# Fitting a nanobody to the helices of RidA

How does a binder grip a surface where alanines offer only methyl groups, while charged and polar neighbors need partners to replace their water? That is the problem at this largely helical site on the enamine deaminase RidA from a Rhodospirillaceae bacterium.

Target sequence: MSTITRTNPDGAYPPRGYHHLVTSEGGTTVWMAGQVAYDETRTLIGGDDVQLQTRAVLANIDQRLAAIGAKPEHVVRITTYVVGYRPDHLAGIMEELNAFFGPDNLPTNTLIGVEALAVPELLVEIEPVAVIG

Starting nanobody, 118 residues: QVQLVESGGGLVQAGGSLRLSCAASGSVSRIYQVGWYRQAPGKERELVAAIYIGVGITYYADSVKGRFTISRDNAKNTVYLQMNSLKPEDTAVYYCAARLRGTTDDYWGQGTQVTVSS

A model of the two together, with the target as the first chain:
Amino acid sequence: MSTITRTNPDGAYPPRGYHHLVTSEGGTTVWMAGQVAYDETRTLIGGDDVQLQTRAVLANIDQRLAAIGAKPEHVVRITTYVVGYRPDHLAGIMEELNAFFGPDNLPTNTLIGVEALAVPELLVEIEPVAVIG
Amino acid sequence: QVQLVESGGGLVQAGGSLRLSCAASGSVSRIYQVGWYRQAPGKERELVAAIYIGVGITYYADSVKGRFTISRDNAKNTVYLQMNSLKPEDTAVYYCAARLRGTTDDYWGQGTQVTVSS
Repeated sequence: MSTITRTNPDGAYPPRGYHHLVTSEGGTTVWMAGQVAYDETRTLIGGDDVQLQTRAVLANIDQRLAAIGAKPEHVVRITTYVVGYRPDHLAGIMEELNAFFGPDNLPTNTLIGVEALAVPELLVEIEPVAVIG
Repeated sequence: QVQLVESGGGLVQAGGSLRLSCAASGSVSRIYQVGWYRQAPGKERELVAAIYIGVGITYYADSVKGRFTISRDNAKNTVYLQMNSLKPEDTAVYYCAARLRGTTDDYWGQGTQVTVSS
């Protein structure tokens, strides 16, 4: 049986759209490839809009989780890569993360800007780790 | 809150087809995913297909790929499961379930019986 505990310890700066710590005990660790805003035919979802691409990325993450009987609450960690990141992107990304995970189940996150992803039309990639079992 | 109503179940011979419907009402704008699950007697409930609202991403279990197609009518807030080439092992109660943005709770319909005779 796995146990997942999410904690923001005293003395840490207030998190924005994540938990500072997620601990897990037991279960199976699921290492997931980074997900991007493509559908099954590699057609872009969301155009040149960072927020809409983030929504599509999260739907892809959930689709992979569904394939193994998992849910967003099983995600313990994400890393978020944004091409050409600007501060005005943050609100839209946080909106999508809060809506998808819910405030009580936000994973740990590293959000960073990058020069490029593997394909020029891709603006957002999220690499998750989950624990199930 | 969301209400889901399934319809379209019934008795069909092997090789036949059925189309299930899942009509949603209530807080439908918050739904991000609708899934069809099935539960045969003595078995655990399993996800057979899912559709992600607004982005067009789908999921199919290996056992139904190529035979089942999930789709959505945006105007009616209704999700369909087209089931072709039905087999006796597809016999089950089929449930639709919705996942809403901002919560991990699933919302379930009452289920509809599908029986495939050989």

All structures and binding outcomes here are computed, and none has been tested experimentally. Residues are numbered sequentially along each chain, without an antibody numbering scheme.

At the start, the nanobody's CDR2 loop lies along the target helix bearing Ala59, Asp62 and Gln63. CDR1 touches target Phe100, while CDR3 reaches target Ala99 and forms salt bridges with Asp62 and Lys71. Each round mutates the baseline, the best design so far, and is compared with it.

## Round 1: p.Tyr59Phe + p.Thr104Phe

This pair is predicted to be strongly deleterious. In the baseline, CDR2's Tyr59 rests against target Gln63 and Ala67, and CDR3's Thr104 grazes target Glu73, Phe101 and Asn105. One mutation removes a hydroxyl and the other puts a large ring near polar groups. The variant has no reliable pose, and either could be responsible.

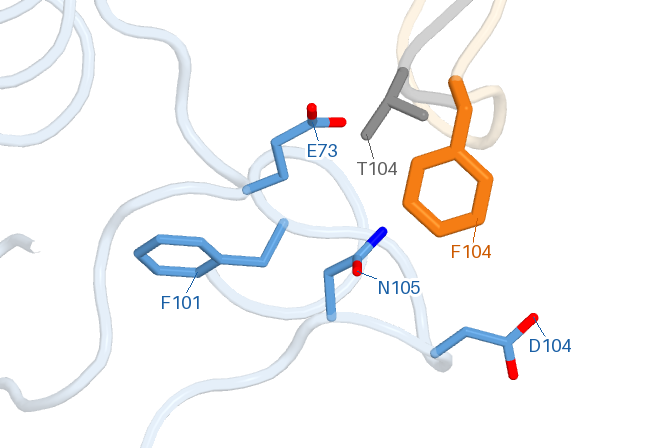
Binder p.Thr104Phe overlaid on the earlier pose near target Glu73, Phe101 and Asn105, with the old side chain gray, the new one orange and target residues blue. Only one of the repeated predictions is pictured each time, with dashes for its possible hydrogen bonds; the text follows the consensus of the predictions, so the two can differ.

## Round 2: p.Gly102Met

Methionine at this CDR3 position is predicted to boost binding. Gly102 offers only a backbone hydrogen bond to the backbone of target Ala99. Met102 keeps that bond and lays its flexible, nonpolar side chain against target Asn98 and Ala99, which plausibly explains the gain. It joins the baseline.

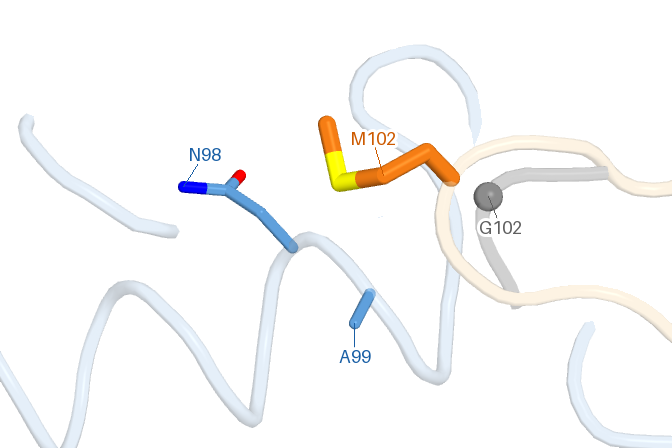
Binder p.Gly102Met beside target Asn98 and Ala99.

## Round 3: p.Thr104Lys

The variant ranks lower. Thr104 only brushes target Phe101 and Asn105, and the longer, charged lysine finds no lasting partner. So small a contact loss does not clearly explain the drop.

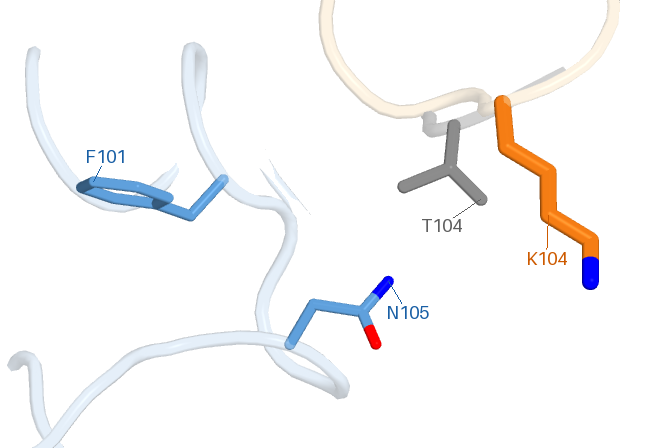
Binder p.Thr104Lys near target Phe101 and Asn105.

## Round 4: p.Tyr52Arg

This CDR2 mutation is predicted to diminish binding sharply. Tyr52 lies against target Ala59, Asp62 and Gln63 and hydrogen-bonds to Asp62. Arginine might seem a natural partner for that aspartate, yet the complex can no longer be modelled with confidence. A positive charge apparently cannot replace a rigid ring on this helix.

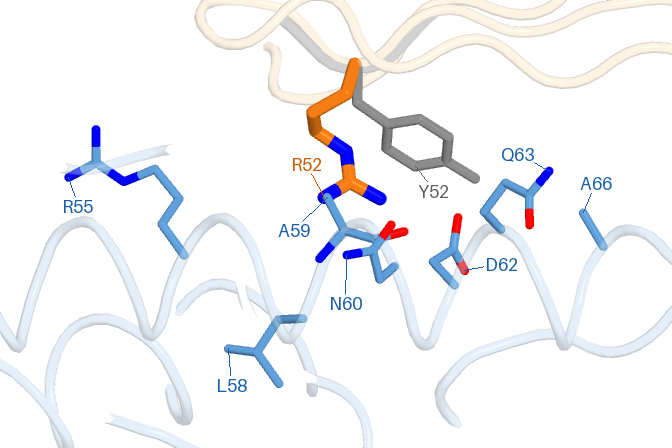
Binder p.Tyr52Arg overlaid on the earlier pose, near target Ala59, Asp62 and Gln63.

## Round 5: p.Tyr32Arg + p.Thr103Glu

Together these mutations are predicted to stabilize the complex. In CDR1, Tyr32 simply leans on target Phe100. Arg32 keeps that contact and adds hydrogen bonds to the backbone of target Ala99 and Phe100. CDR3 position 103 has no persistent target contact before or after.

Elsewhere, binder Lys65 and Arg101 gain salt bridges to target Glu40 and Glu95, and binder Ile57 reaches target Ala56. Binder Tyr52 and Arg99 lose their bonds to Asp62, and Thr58 loses its bond to Gln63. Credit cannot be divided amid this reshuffling, and both mutations carry forward.

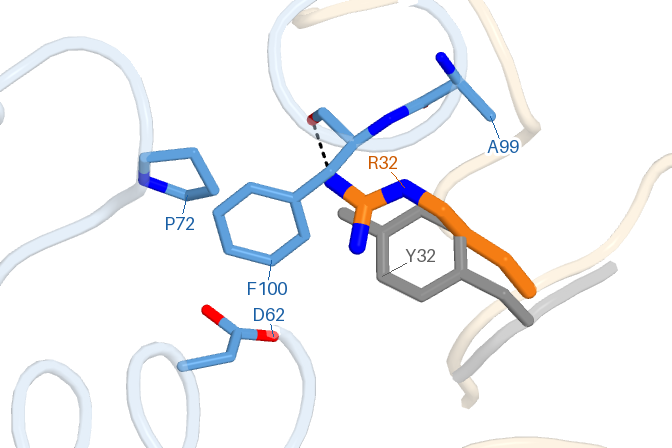
Binder p.Tyr32Arg with target Asp62, Ala99 and Phe100.

## Round 6: p.Tyr52Gly + p.Thr104Glu

The combination ranks far lower. In this baseline, binder Tyr52 touches target Ala59 and binder Thr104 touches target Asn105. Glycine removes the ring entirely, glutamate adds a charge at the periphery, and no dependable pose remains. Losing the ring is a plausible cause, though the pair cannot establish it.

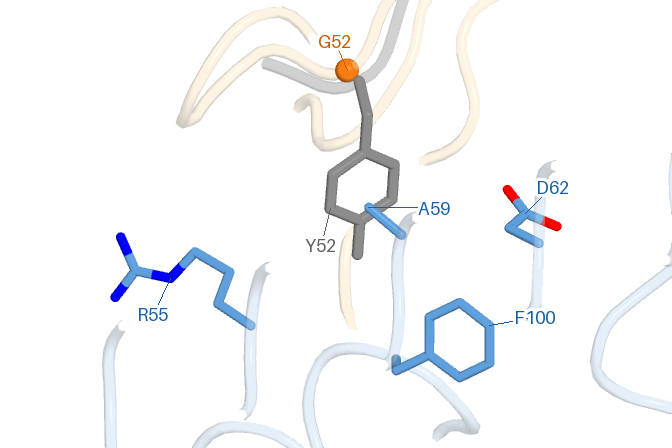
Binder p.Tyr52Gly overlaid on the earlier pose, near target Arg55, Ala59 and Asp62.

## Round 7: p.Arg32Leu + p.Val55Ser

These mutations are predicted to destabilize the complex severely. Leucine's side chain cannot make the hydrogen bonds that binder Arg32 offers the backbone of target Ala99 and Phe100. Serine replaces the nonpolar surface that CDR2's Val55 presents to target Ile45 and Arg55. Either loss could explain why the nanobody's placement becomes uncertain.

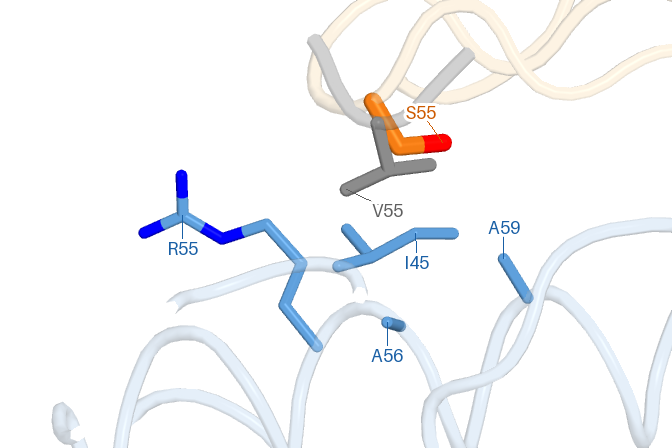
Binder p.Val55Ser overlaid on the earlier pose, near target Ile45 and Arg55.

## Round 8: p.Val55Trp

Tryptophan here is predicted to be highly deleterious. Binder Val55 nestles against target Ile45 and Arg55, and the variant yields no trustworthy pose. Both side chains are hydrophobic, so the likely trouble is fitting an indole into a space suited to valine.

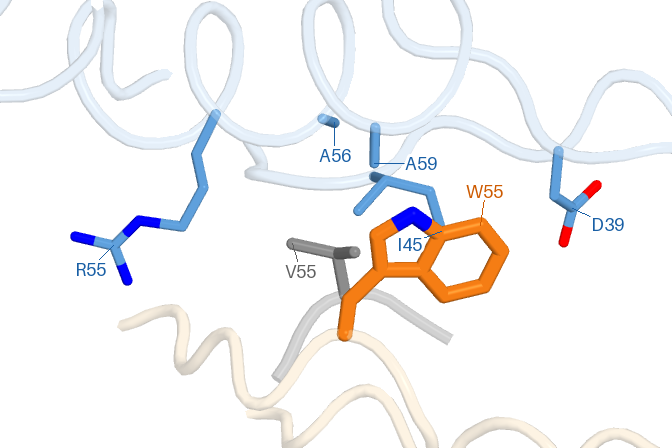
Binder p.Val55Trp with target Ile45, Arg55, Ala56 and Ala59.

## Round 9: p.Arg32Trp

This CDR1 mutation is predicted to be beneficial. Trp32 gives up arginine's hydrogen bonds to the target backbone but lies against both Asp62 and Phe100, suggesting that a broad ring spans the two helices well. Binder Gln33 and Tyr52 now hydrogen-bond to target Asp62, and binder Thr58 regains Gln63, although the Lys65 salt bridge disappears. Trp32 enters the baseline.

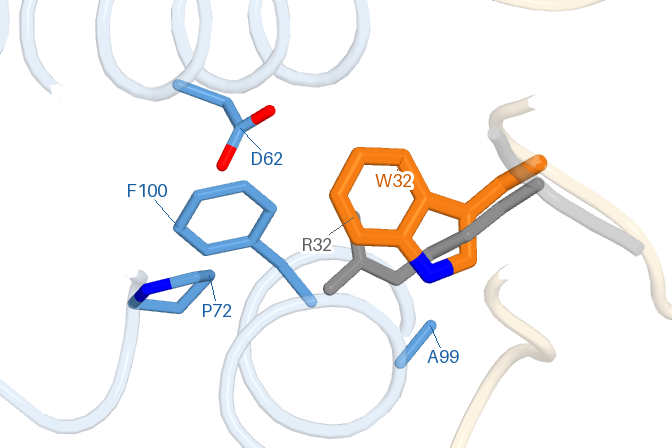
Binder p.Arg32Trp with target Asp62, Ala99 and Phe100.

## Round 10: p.Tyr52His

Histidine is predicted to diminish binding. Like tyrosine, it contacts target Ala59 and hydrogen-bonds to Asp62. However, it loses both the packing against target Gln63 and the bond to that residue's backbone, and binder Thr58 lets go of Gln63 too. The smaller ring seems to cover too little of the helix.

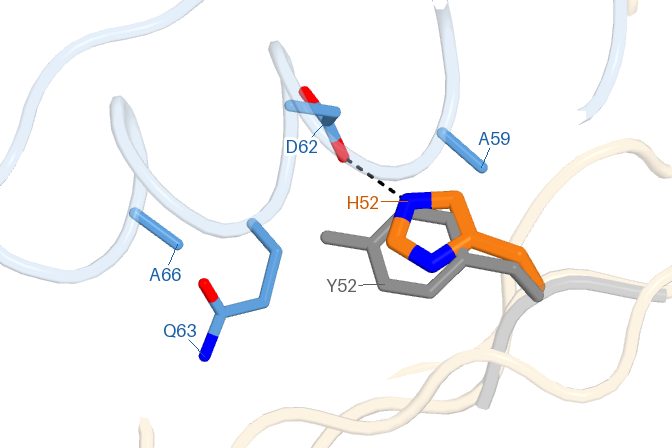
Binder p.Tyr52His facing target Ala59, Asp62 and Gln63.

## Round 11: p.Val55Met + p.Ile57Arg

This CDR2 pair ranks much lower. Binder Val55 contacts target Ile45, Arg55 and Ala56, while binder Ile57 covers Ile45, Ala59 and Gln63. Both replacements are longer and more flexible, and arginine brings charge to a largely nonpolar patch. With no convincing pose, their effects cannot be separated.

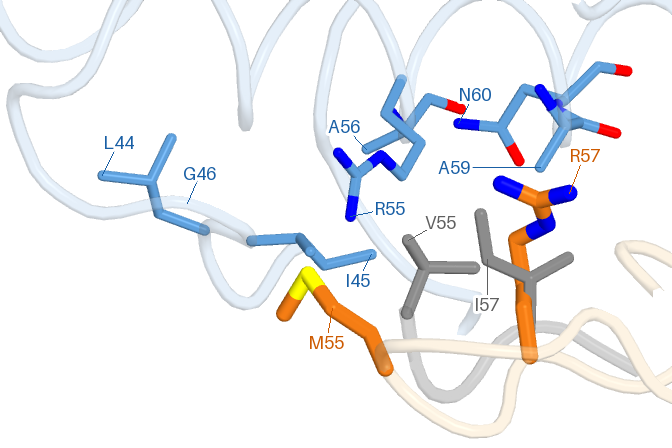
Binder p.Val55Met + p.Ile57Arg overlaid on the earlier pose, near target Ile45, Arg55, Ala56 and Ala59.

## Round 12: p.Met102Gly

The reversion is predicted to be roughly neutral. Glycine loses methionine's contacts with target Asn98, Ala99 and Pro103, and binder Gln33 loses its bond to Asp62, but the backbone bond to Ala99 survives. The side chain that helped in round 2 seems to matter less in this background. The baseline keeps Met102.

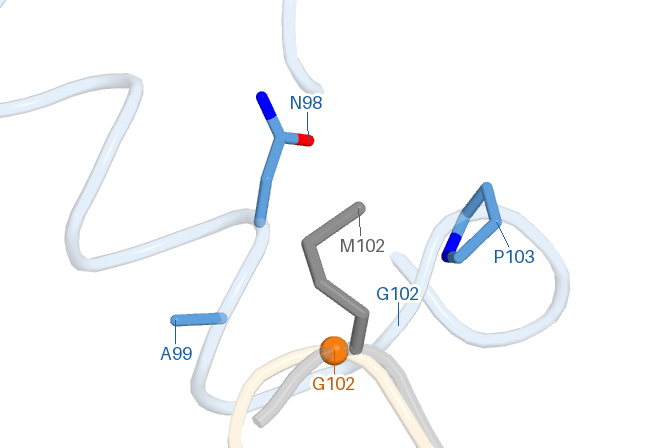
Binder p.Met102Gly beside target Asn98, Ala99 and Pro103.

## Round 13: p.Tyr52Trp + p.Asp106Glu

The pair is predicted to boost binding. Trp52 loses tyrosine's bond to the target Gln63 backbone, but retains the hydrogen bond to Asp62 and the contacts with Ala59, Asp62 and Gln63, while extending to Ala66. In CDR3, the longer Glu106 preserves the salt bridge to target Lys71.

Binder Trp32 also gains target Leu58 and Ala59 and hydrogen-bonds to Asp62 as binder Gln33 releases it. Binder Val55 loses target Arg55 and Ala56. Wider aromatic coverage is an attractive explanation, but neither mutation is tested alone. Both carry forward.

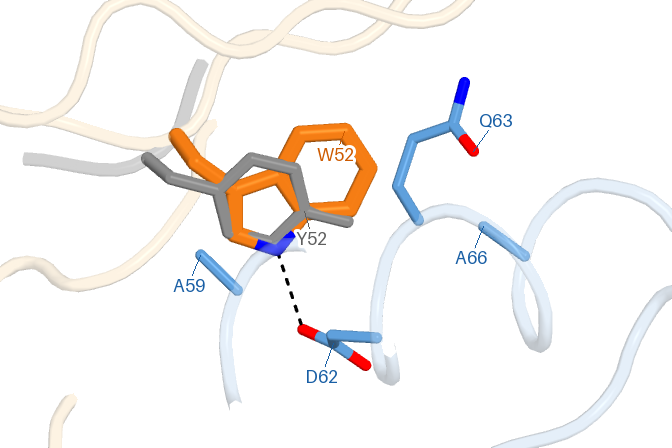
Binder p.Tyr52Trp along target Ala59, Asp62, Gln63 and Ala66.

## Round 14: p.Trp32Arg

Restoring arginine is predicted to destabilize the complex. Binder Arg32 forms a salt bridge with target Asp62 and still touches Phe100, but abandons tryptophan's contacts with Arg55, Leu58 and Ala59. In agreement with round 9, the broad ring appears to be worth more here than the charge.

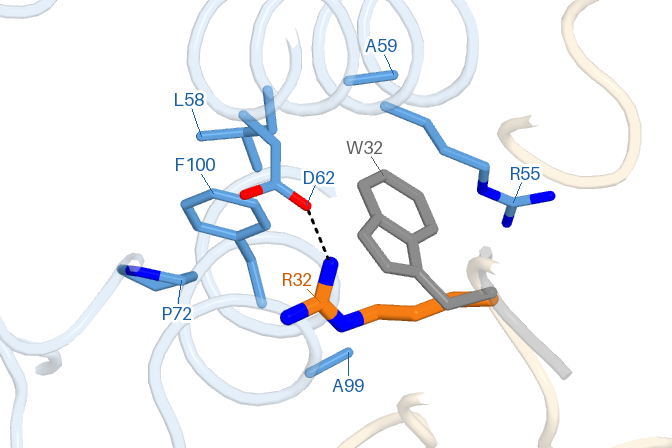
Binder p.Trp32Arg among target Arg55, Leu58, Ala59, Asp62 and Phe100.

## Round 15: p.Ile57Pro + p.Thr104Lys

This combination ranks lower. Binder Pro57 keeps target Ala59 and Gln63 but misses Ile45 and Asn60. Binder Val55 shifts from Ile45 toward target Arg55 and Ala59, and binder Tyr59 loses Gln63. Lys104 trades threonine's faint contacts for a salt bridge to target Asp104, which evidently does not rescue the pair. Lysine also fares poorly alone in round 3, so proline may not be solely to blame.

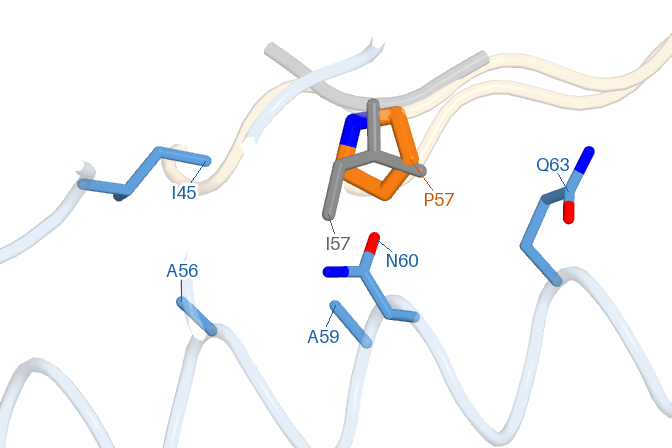
Binder p.Ile57Pro near target Ile45, Ala59, Asn60 and Gln63.

## Round 16: p.Ile57Ser

Serine is predicted to diminish binding greatly. It hydrogen-bonds to target Asn60 and still touches Gln63, but leaves Ile45 and Ala59. Binder Val55 picks up Ala59, while binder Tyr59, Arg99 and Arg101 lose contacts with target Gln63, Pro72 and Ala99, respectively. Isoleucine's nonpolar bulk probably helps seat the whole interface, a job that a new hydrogen bond cannot do.

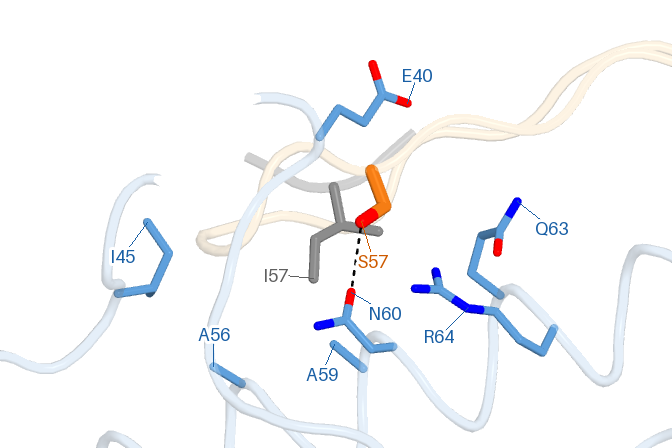
Binder p.Ile57Ser near target Ile45, Ala59, Asn60 and Gln63.

## Round 17: p.Arg99Tyr

This CDR3 mutation is predicted to be deleterious. Binder Arg99 pairs with target Asp62 and rests against Pro72, whereas tyrosine holds on to neither. A new contact between framework Leu47 and target Ala66 does not compensate. This position appears to call for reach and positive charge.

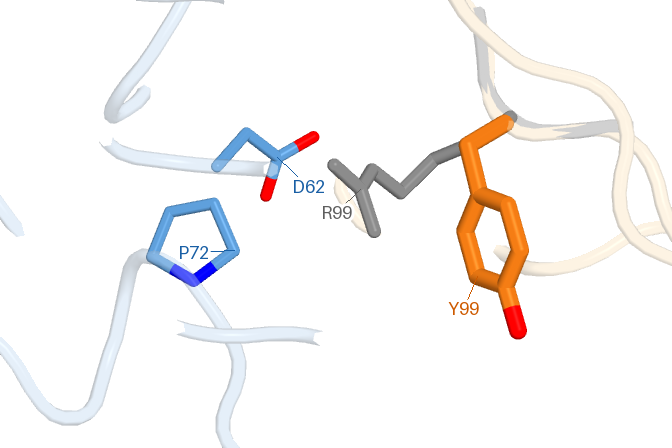
Binder p.Arg99Tyr near target Asp62 and Pro72.

## Round 18: p.Gly56Asp + p.Arg99Thr

The variant ranks far lower. Gly56 has no stable target contact, though aspartate could restrict the CDR2 backbone. Threonine is short and uncharged, so it cannot reproduce binder Arg99's salt bridge to target Asp62 and may miss Pro72. No credible pose emerges, and either mutation could contribute.

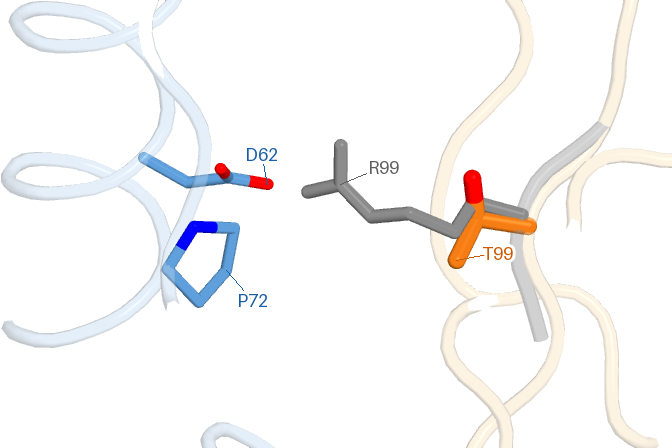
Binder p.Arg99Thr overlaid on the earlier pose, near target Asp62 and Pro72.

## The resulting design

The best design comes from round 13 and carries p.Tyr32Trp + p.Tyr52Trp + p.Gly102Met + p.Thr103Glu + p.Asp106Glu. It ranks far higher than the start, with a confidently predicted interface.

Final nanobody: QVQLVESGGGLVQAGGSLRLSCAASGSVSRIWQVGWYRQAPGKERELVAAIWIGVGITYYADSVKGRFTISRDNAKNTVYLQMNSLKPEDTAVYYCAARLRMETDEYWGQGTQVTVSS

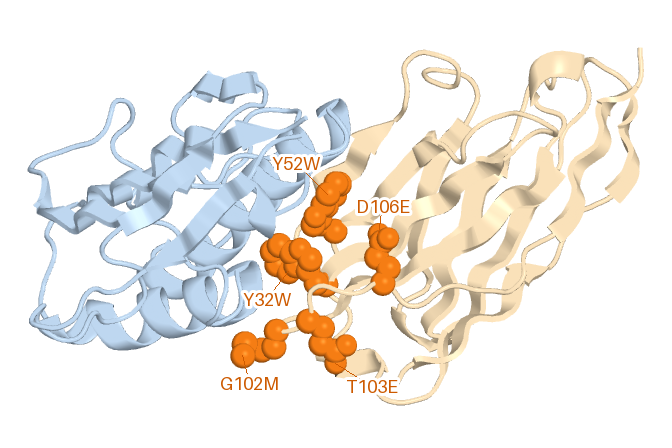
The final complex, with the target pale blue, the binder pale orange and side chains that differ from the start as orange spheres.

## What this target wants

The predictions favor large aromatic side chains that can also donate hydrogen bonds at binder positions 32 and 52. Tryptophans there cover the target helix from Arg55 to Ala66, and both bond to Asp62, with Trp32 also reaching Phe100. Beside them, the favored residues are branched and nonpolar: Val55 and Ile57 against target Ile45. Binder Thr58 and Tyr59 continue the contact along Gln63 and Ala67.

In CDR3, the models favor arginine at 99 for target Asp62. They also retain an acid at 106 for target Lys71 and a backbone bond from 102 to target Ala99. Methionine's benefit at 102 depends on context, and the individual value of Glu103 and of lengthening residue 106 remains unknown.

The predictions argue against shrinking or removing the ring at 52, putting a bulky ring at 55, making 57 small and polar, or replacing Thr104 with lysine. Above all, they discourage giving up close nonpolar packing for an extra hydrogen bond or salt bridge.